A minibinder against an ATP-dependent zinc protease

The target is an ATP-dependent zinc protease from Alphaproteobacteria, possibly a single domain of it.

Target sequence: MRPLIGWRERVDLPDLGVFGLKAKIDTGARTSALHVENVAEFTGPDGAPWLRFDIPIGNGGGAPQMVNCEVPSGGVRRVKSSTGHLQRRRSIRTHLRIGDYEVEIDITLADRNAMLHPMLLGRTALRNHFLINPGRSFLLSDRETATRTAAPPQRRHRNAGGTGDSQ

Starting binder sequence: MKKKKKKIIKIIVNYSKFSPKQRKRARKEARKLLKEYEKKLKPKVKGYIVFVDSKKQFEEILKHKPKKQVKIIKKFYRKILRRIKR

All structures described here, and all gains, losses and ties in binding, are computed rather than measured.

If K10->L and D53->E are applied to the binder, binding is predicted to go up. K10, on the first strand, forms a salt bridge with target D15, whereas leucine packs against that residue. Loop position 53 only grazes target M66 before and after, and binder Y48 gains contact with target T94. The salt bridge appears dispensable, though neither substitution can be credited alone. This design becomes the parent sequence.

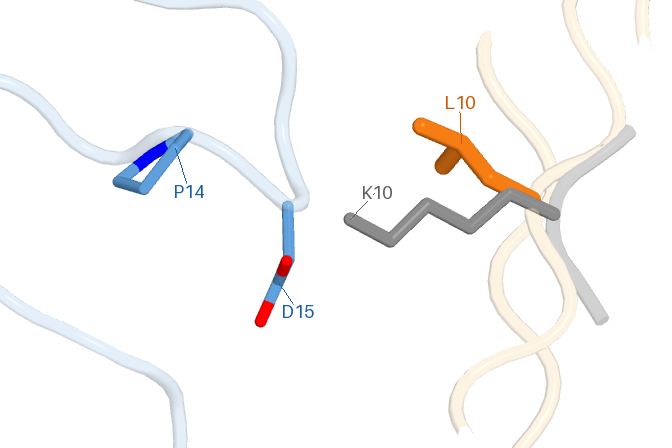
K10->L beside target P14 and D15, with the old side chain gray, the new one orange and target residues blue. These views use one predicted model apiece and draw its polar contacts as dashes; the text goes by what most predictions agree on, which may be fewer bonds.

If H64->N is made, binding is likely to be comparable. On the second helix, asparagine keeps histidine's packing against target F19 and adds a hydrogen bond to target R97. That bond may merely replace bonds to water, and the parent sequence stays.

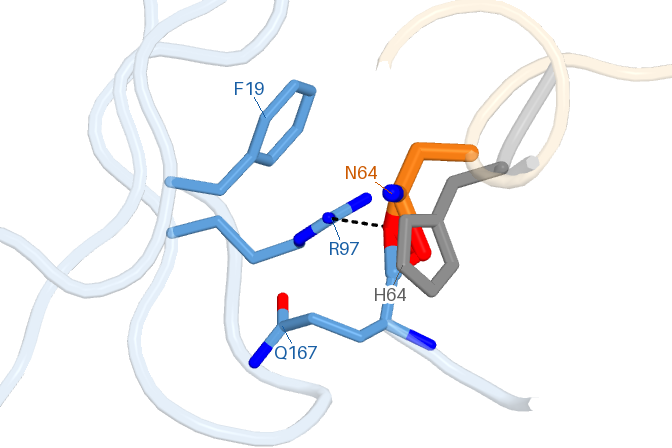
H64->N with target F19 and R97.

By the model's reckoning, the design with R27->H and Y48->E is a far weaker binder, with no reliable pose. In the parent, R27 on the first helix brushes target N68 and E70. Y48, on the second strand, packs against target D15, L16, V71, P72 and T94 and hydrogen-bonds to the backbone of R93. A carboxylate so near D15 may be repelled, though the histidine could also be responsible.

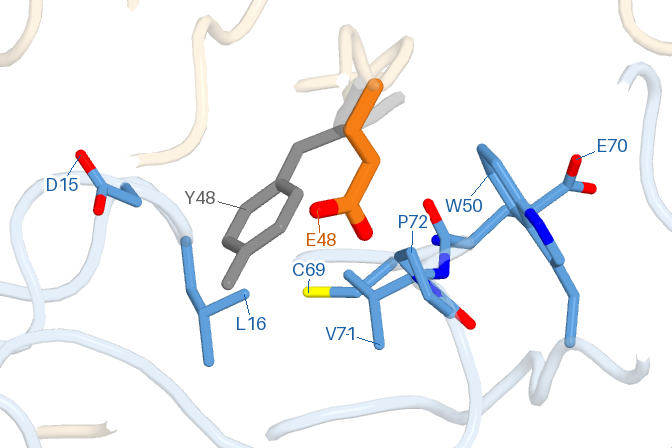
Y48->E laid onto the parent's pose, with target D15, L16, V71 and P72.

For I49->G, the prediction is sharply reduced binding, and no dependable pose emerges. I49 packs against target W50 and pairs its backbone with that of target E70. Glycine can make the same backbone bond, but its flexibility probably unsettles the strand that presents it.

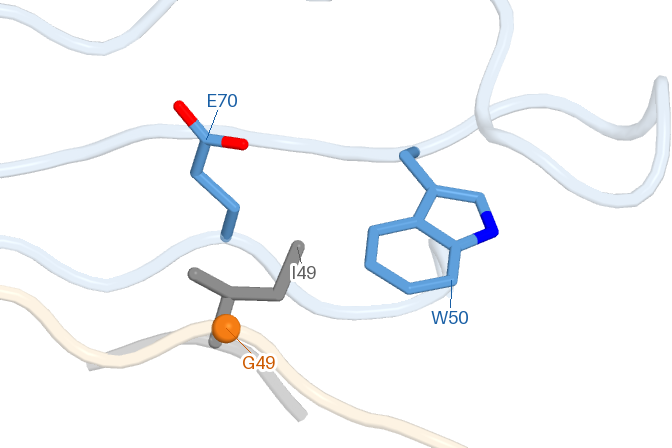
I49->G laid onto the parent's pose, with target W50 and E70.

If Y48->R, E53->Q and H64->N are applied together, binding is expected to fall steeply. Of tyrosine's partners, R48 keeps only target V71 and the R93 backbone. Q53 packs on target M66 and bonds to its backbone, while N64 bonds to target R97 but leaves F19. The new hydrogen bonds may not repay the packing lost across the combination.

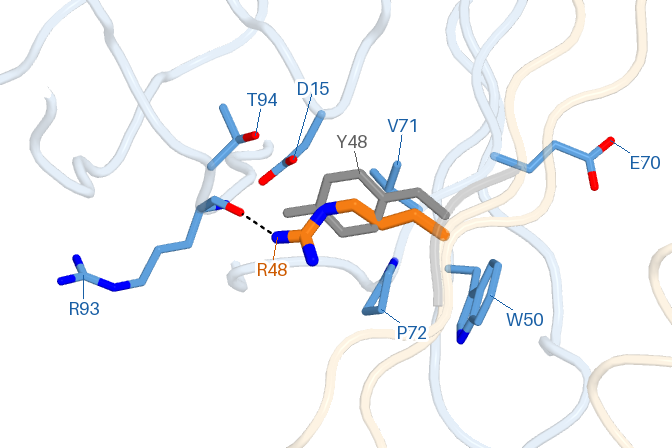
Y48->R with target D15, V71, P72 and R93.

If K65->L is made, binding is likely to be better. This loop lysine, just past the second helix, hydrogen-bonds to the backbone of target P14. Leucine packs against target F19 instead, and binder R31 gains contact with target P45. Covering an aromatic ring with a nonpolar side chain plausibly outweighs an exposed hydrogen bond. The substitution joins the parent sequence.

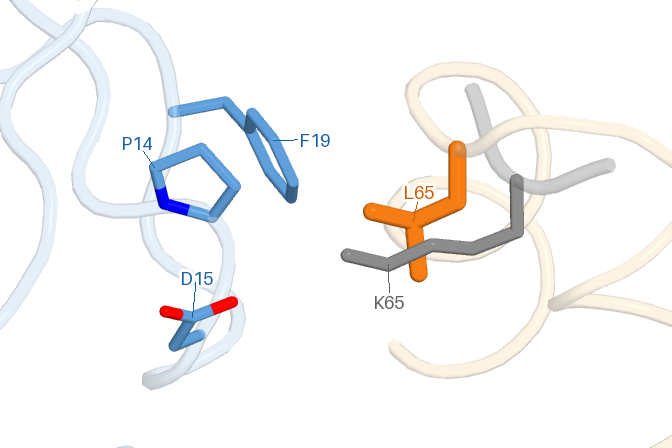
K65->L with target P14, D15 and F19.

The model rates the K35->R design about as good a binder as the parent sequence. On the first helix, arginine packs against target P45, which lysine only skims. The added contact seems to matter little and is not kept.

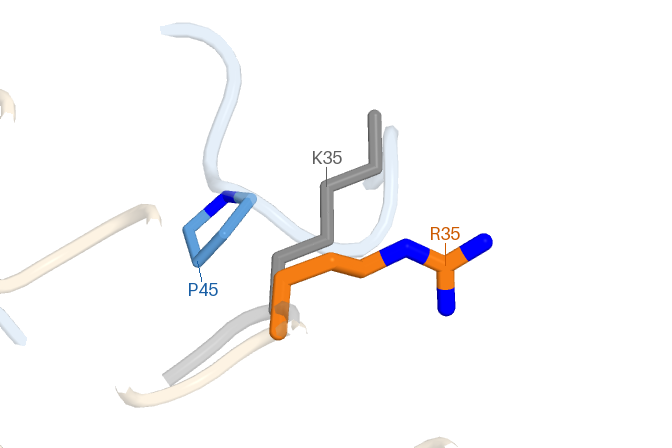
K35->R beside target P45.

For R27->A, E38->S and I49->F, the predicted effect is a large loss of binding. Alanine gives up R27's hydrogen bond to target N68 and its salt bridge with target E70. Serine removes an acid near target D46 but makes no lasting contact. F49 keeps the backbone bond and packs on target W50 and E70, yet binder R31 leaves target F42 and binder Q57 leaves target Q65. Lost polar anchoring or a bulky ring shifting the fit could each be the cause.

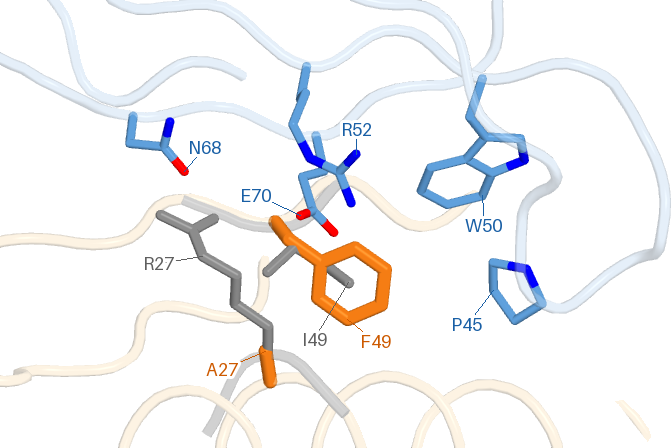
I49->F and R27->A with target W50, R52, N68 and E70.

If R27->E and R31->K are applied, binding is predicted to go down. E27 gains a salt bridge with target R52, but it loses the bond to target N68 and now faces target E70 with a like charge. K31 reproduces arginine's packing on target F42 and P45 and its salt bridge with E70. The charge reversal is the more visible change, although it is not isolated.

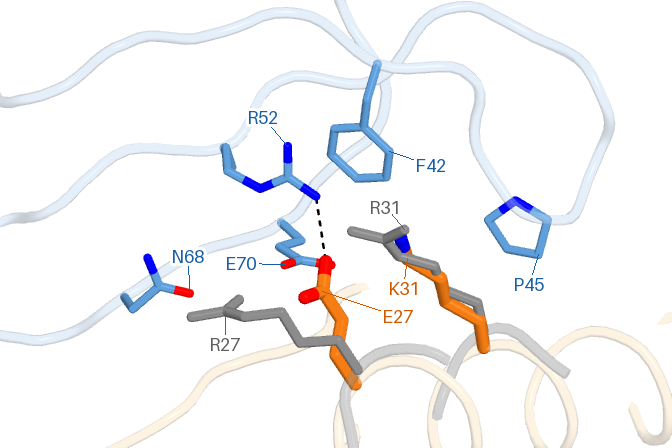
R31->K and R27->E with target F42, P45, R52 and E70.

If Y48->R is made alone, binding is likely to be about the same. Arginine loses target L16 and T94 but still packs on D15, V71 and P72 and bonds to the R93 backbone. Its long side chain apparently stands in for the ring, which suggests that it does not by itself explain the earlier loss alongside Q53 and N64. The parent sequence is unchanged.

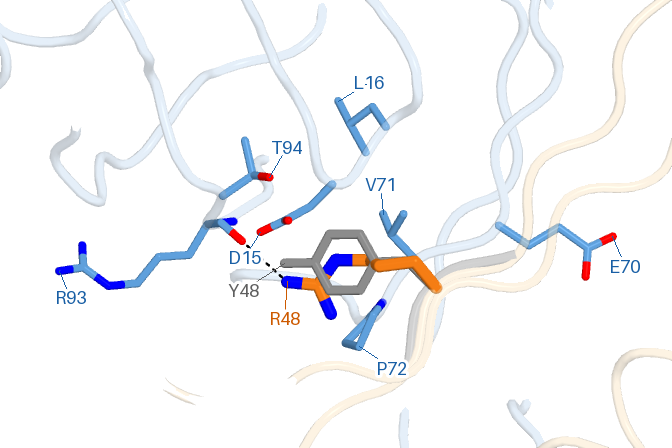
Y48->R with target D15, L16, V71, P72 and R93.

By the model's reckoning, the design with I8->V, Y48->R and I49->S is a stronger binder. In its loop, V8 packs on target D15 as isoleucine does, and R48 contacts only target D15 and V71. S49 gives up target W50 but retains the backbone bond to E70. Elsewhere, binder K46 gains packing and a salt bridge with target D46, and binder F51 packs on target E70. These contacts may account for the gain, which cannot be assigned to any one substitution. Serine's acceptability suggests that glycine's problem is flexibility more than lost packing. All three substitutions enter the parent sequence.

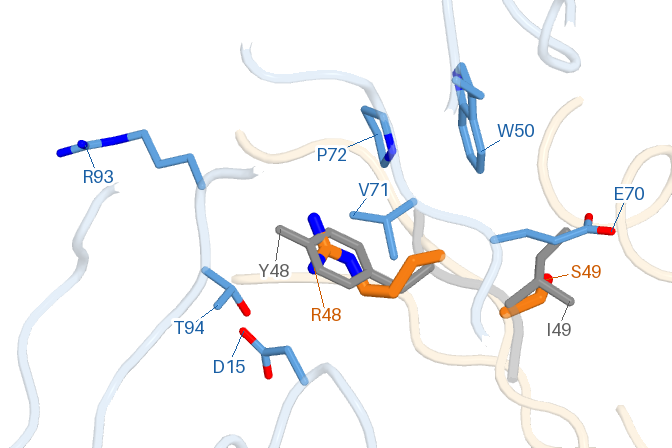
Y48->R and I49->S with target D15, W50, E70 and V71.

Combining R27->K, G47->N and L65->A gives a prediction of much weaker binding, without a trustworthy pose. In the parent, R27 lies near target R52, loop residue G47 lightly touches target W50 and P72, and L65 covers target F19. Alanine probably cannot reach that ring, and asparagine may crowd the loop, but the causes are not separable.

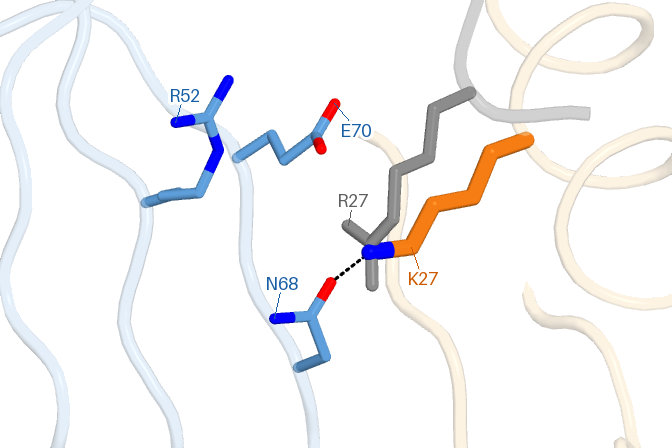
R27->K with target R52, N68 and E70.

If L10->F, K35->M and L65->F are applied, binding is expected to drop. F10 still packs on target D15 and M35 meets target P45, but F65 leaves target F19 and only grazes P14. Binder R48 gains a salt bridge with target D15 while losing V71, and binder H64 bonds to target R97. Binder V8 and R31 lose their packing on target D15 and P45, respectively. The rings may fit less well than the leucines.

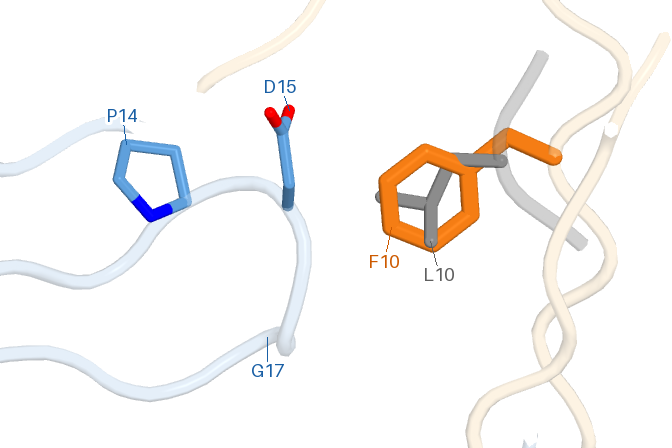
L10->F with target P14, D15 and G17.

If L10->Y is made, binding is likely to be far poorer. Tyrosine packs on target P14 and D15 and bonds to the P14 backbone, and binder R48 forms a salt bridge with D15. Farther away, however, binder R31 loses target P45 and binder K46 loses target D46. The larger residue seems to shift the binder, buying local contacts at the expense of distant ones.

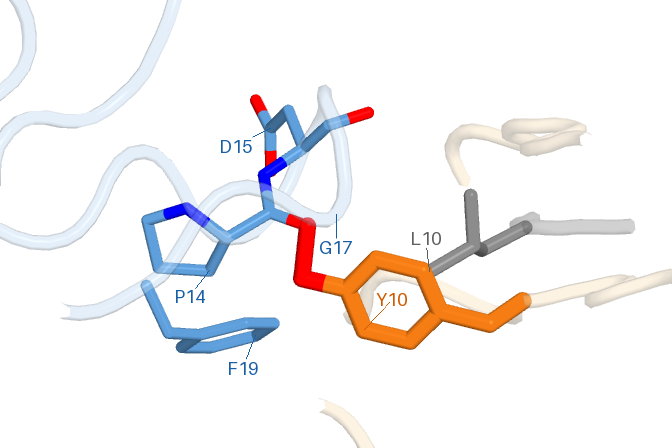
L10->Y with target P14, D15, G17 and F19.

The model judges the design with E53->I and I61->V a much weaker binder and cannot place it with confidence. E53 hardly meets target M66, whereas I61, on the second helix, packs on target G17 and F19. Valine may leave a gap there, or isoleucine may disturb the loop at 53.

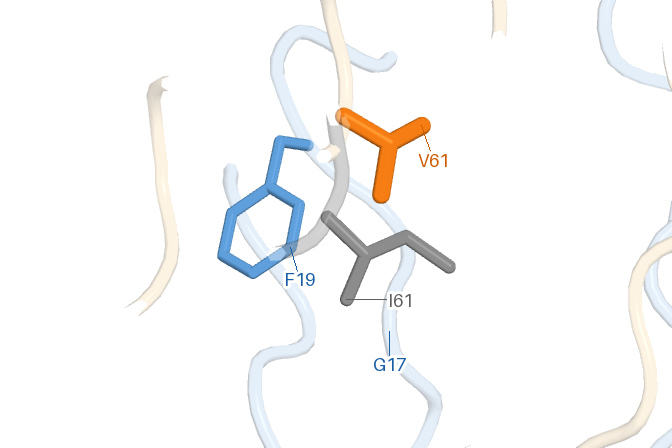
I61->V with target G17 and F19.

For K35->R, F51->M and E53->D, the prediction is greatly reduced binding, with no settled pose. In the parent, F51 on the second strand pairs its backbone with target N68 and packs on N68 and E70. Because R35 is neutral earlier and D53 is the starting residue, suspicion falls on flexible methionine replacing a flat ring.

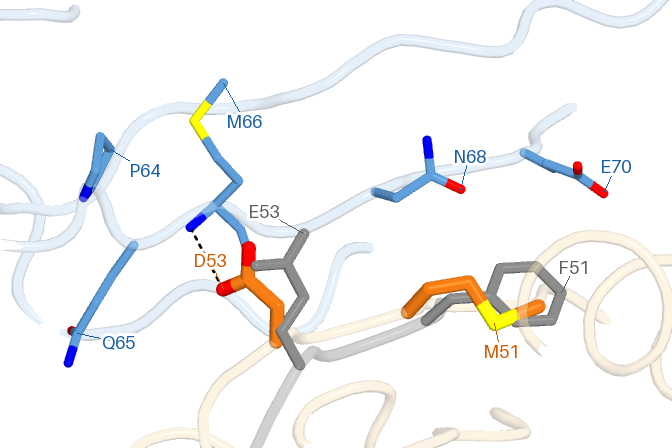
F51->M and E53->D with target M66, N68 and E70.

If L34->F, F51->M and E53->D are applied, binding is predicted to fall sharply, again leaving the pose uncertain. L34, on the first helix, fits against target P45 and W50, where phenylalanine may be too large. The pair shared with the previous design could also be enough to explain the loss.

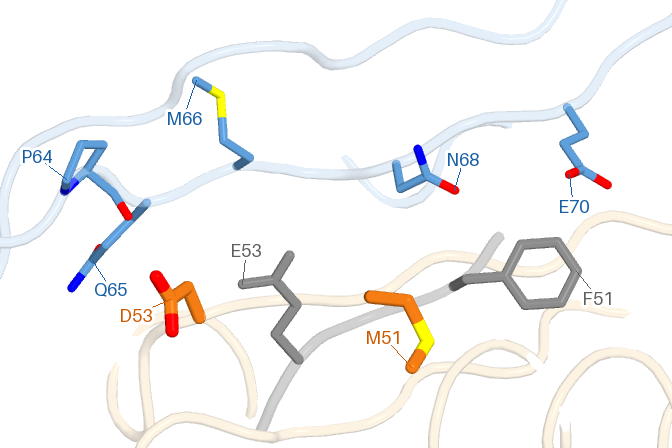
F51->M and E53->D with target Q65, M66, N68 and E70.

If L34->N, R48->G and S54->P are made, binding is likely to be much poorer. N34 keeps target W50 but loses P45, and G48 loses target D15 and only skims V71. Loop position 54 grazes target Q65 either way. Binder V50 gains target V67, but binder K46 and Q57 lose packing on target D46 and Q65. Reduced nonpolar contact and a looser strand plausibly both contribute.

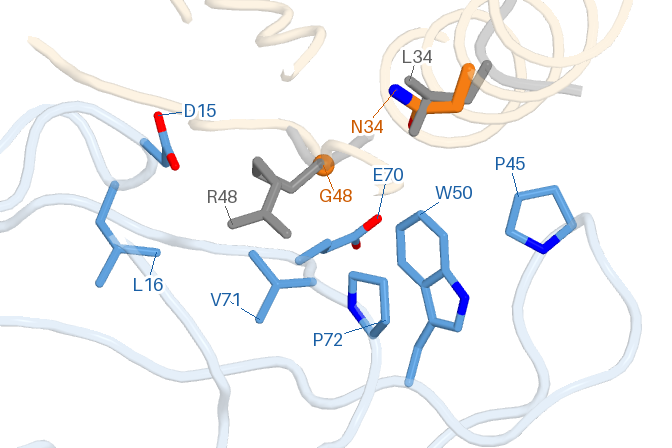
R48->G and L34->N with target D15, P45, W50 and V71.

The best design overall carries I8->V, K10->L, Y48->R, I49->S, D53->E and K65->L. It is predicted to bind far better than the starting binder, and its interface is modelled with confidence.

Final binder sequence: MKKKKKKVILIIVNYSKFSPKQRKRARKEARKLLKEYEKKLKPKVKGRSVFVESKKQFEEILKHLPKKQVKIIKKFYRKILRRIKR

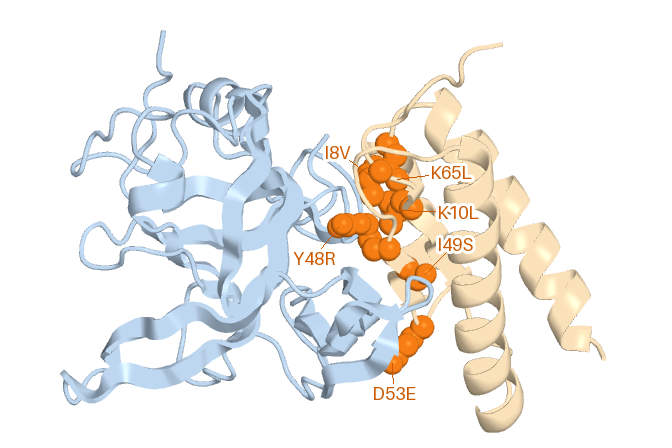
The final complex, with the target pale blue, the binder pale orange and side chains that differ from the start as orange spheres.

For this target, the predictions favor a binder strand whose positions 49 and 51 pair with the backbone of target E70 and N68, with V50 against target L16. Serine or isoleucine serves at 49, tyrosine or arginine at 48, and phenylalanine appears preferred at 51. Around this strand, they favor mid-sized aliphatic side chains: L10 on target D15, L34 on target P45 and W50, and I61 and L65 on target F19. Basic residues suit the acidic sites, with R31 at target E70, K46 at target D46 and arginine retained at 27.

The clearest things to avoid are glycine at 49 and tyrosine at 10. Glycine or an acid at 48, an acid at 27, methionine at 51, and smaller or aromatic residues at 65 are also suspect, though seen only in combinations. An added hydrogen bond or salt bridge brings no dependable predicted gain, especially when contacts elsewhere are lost.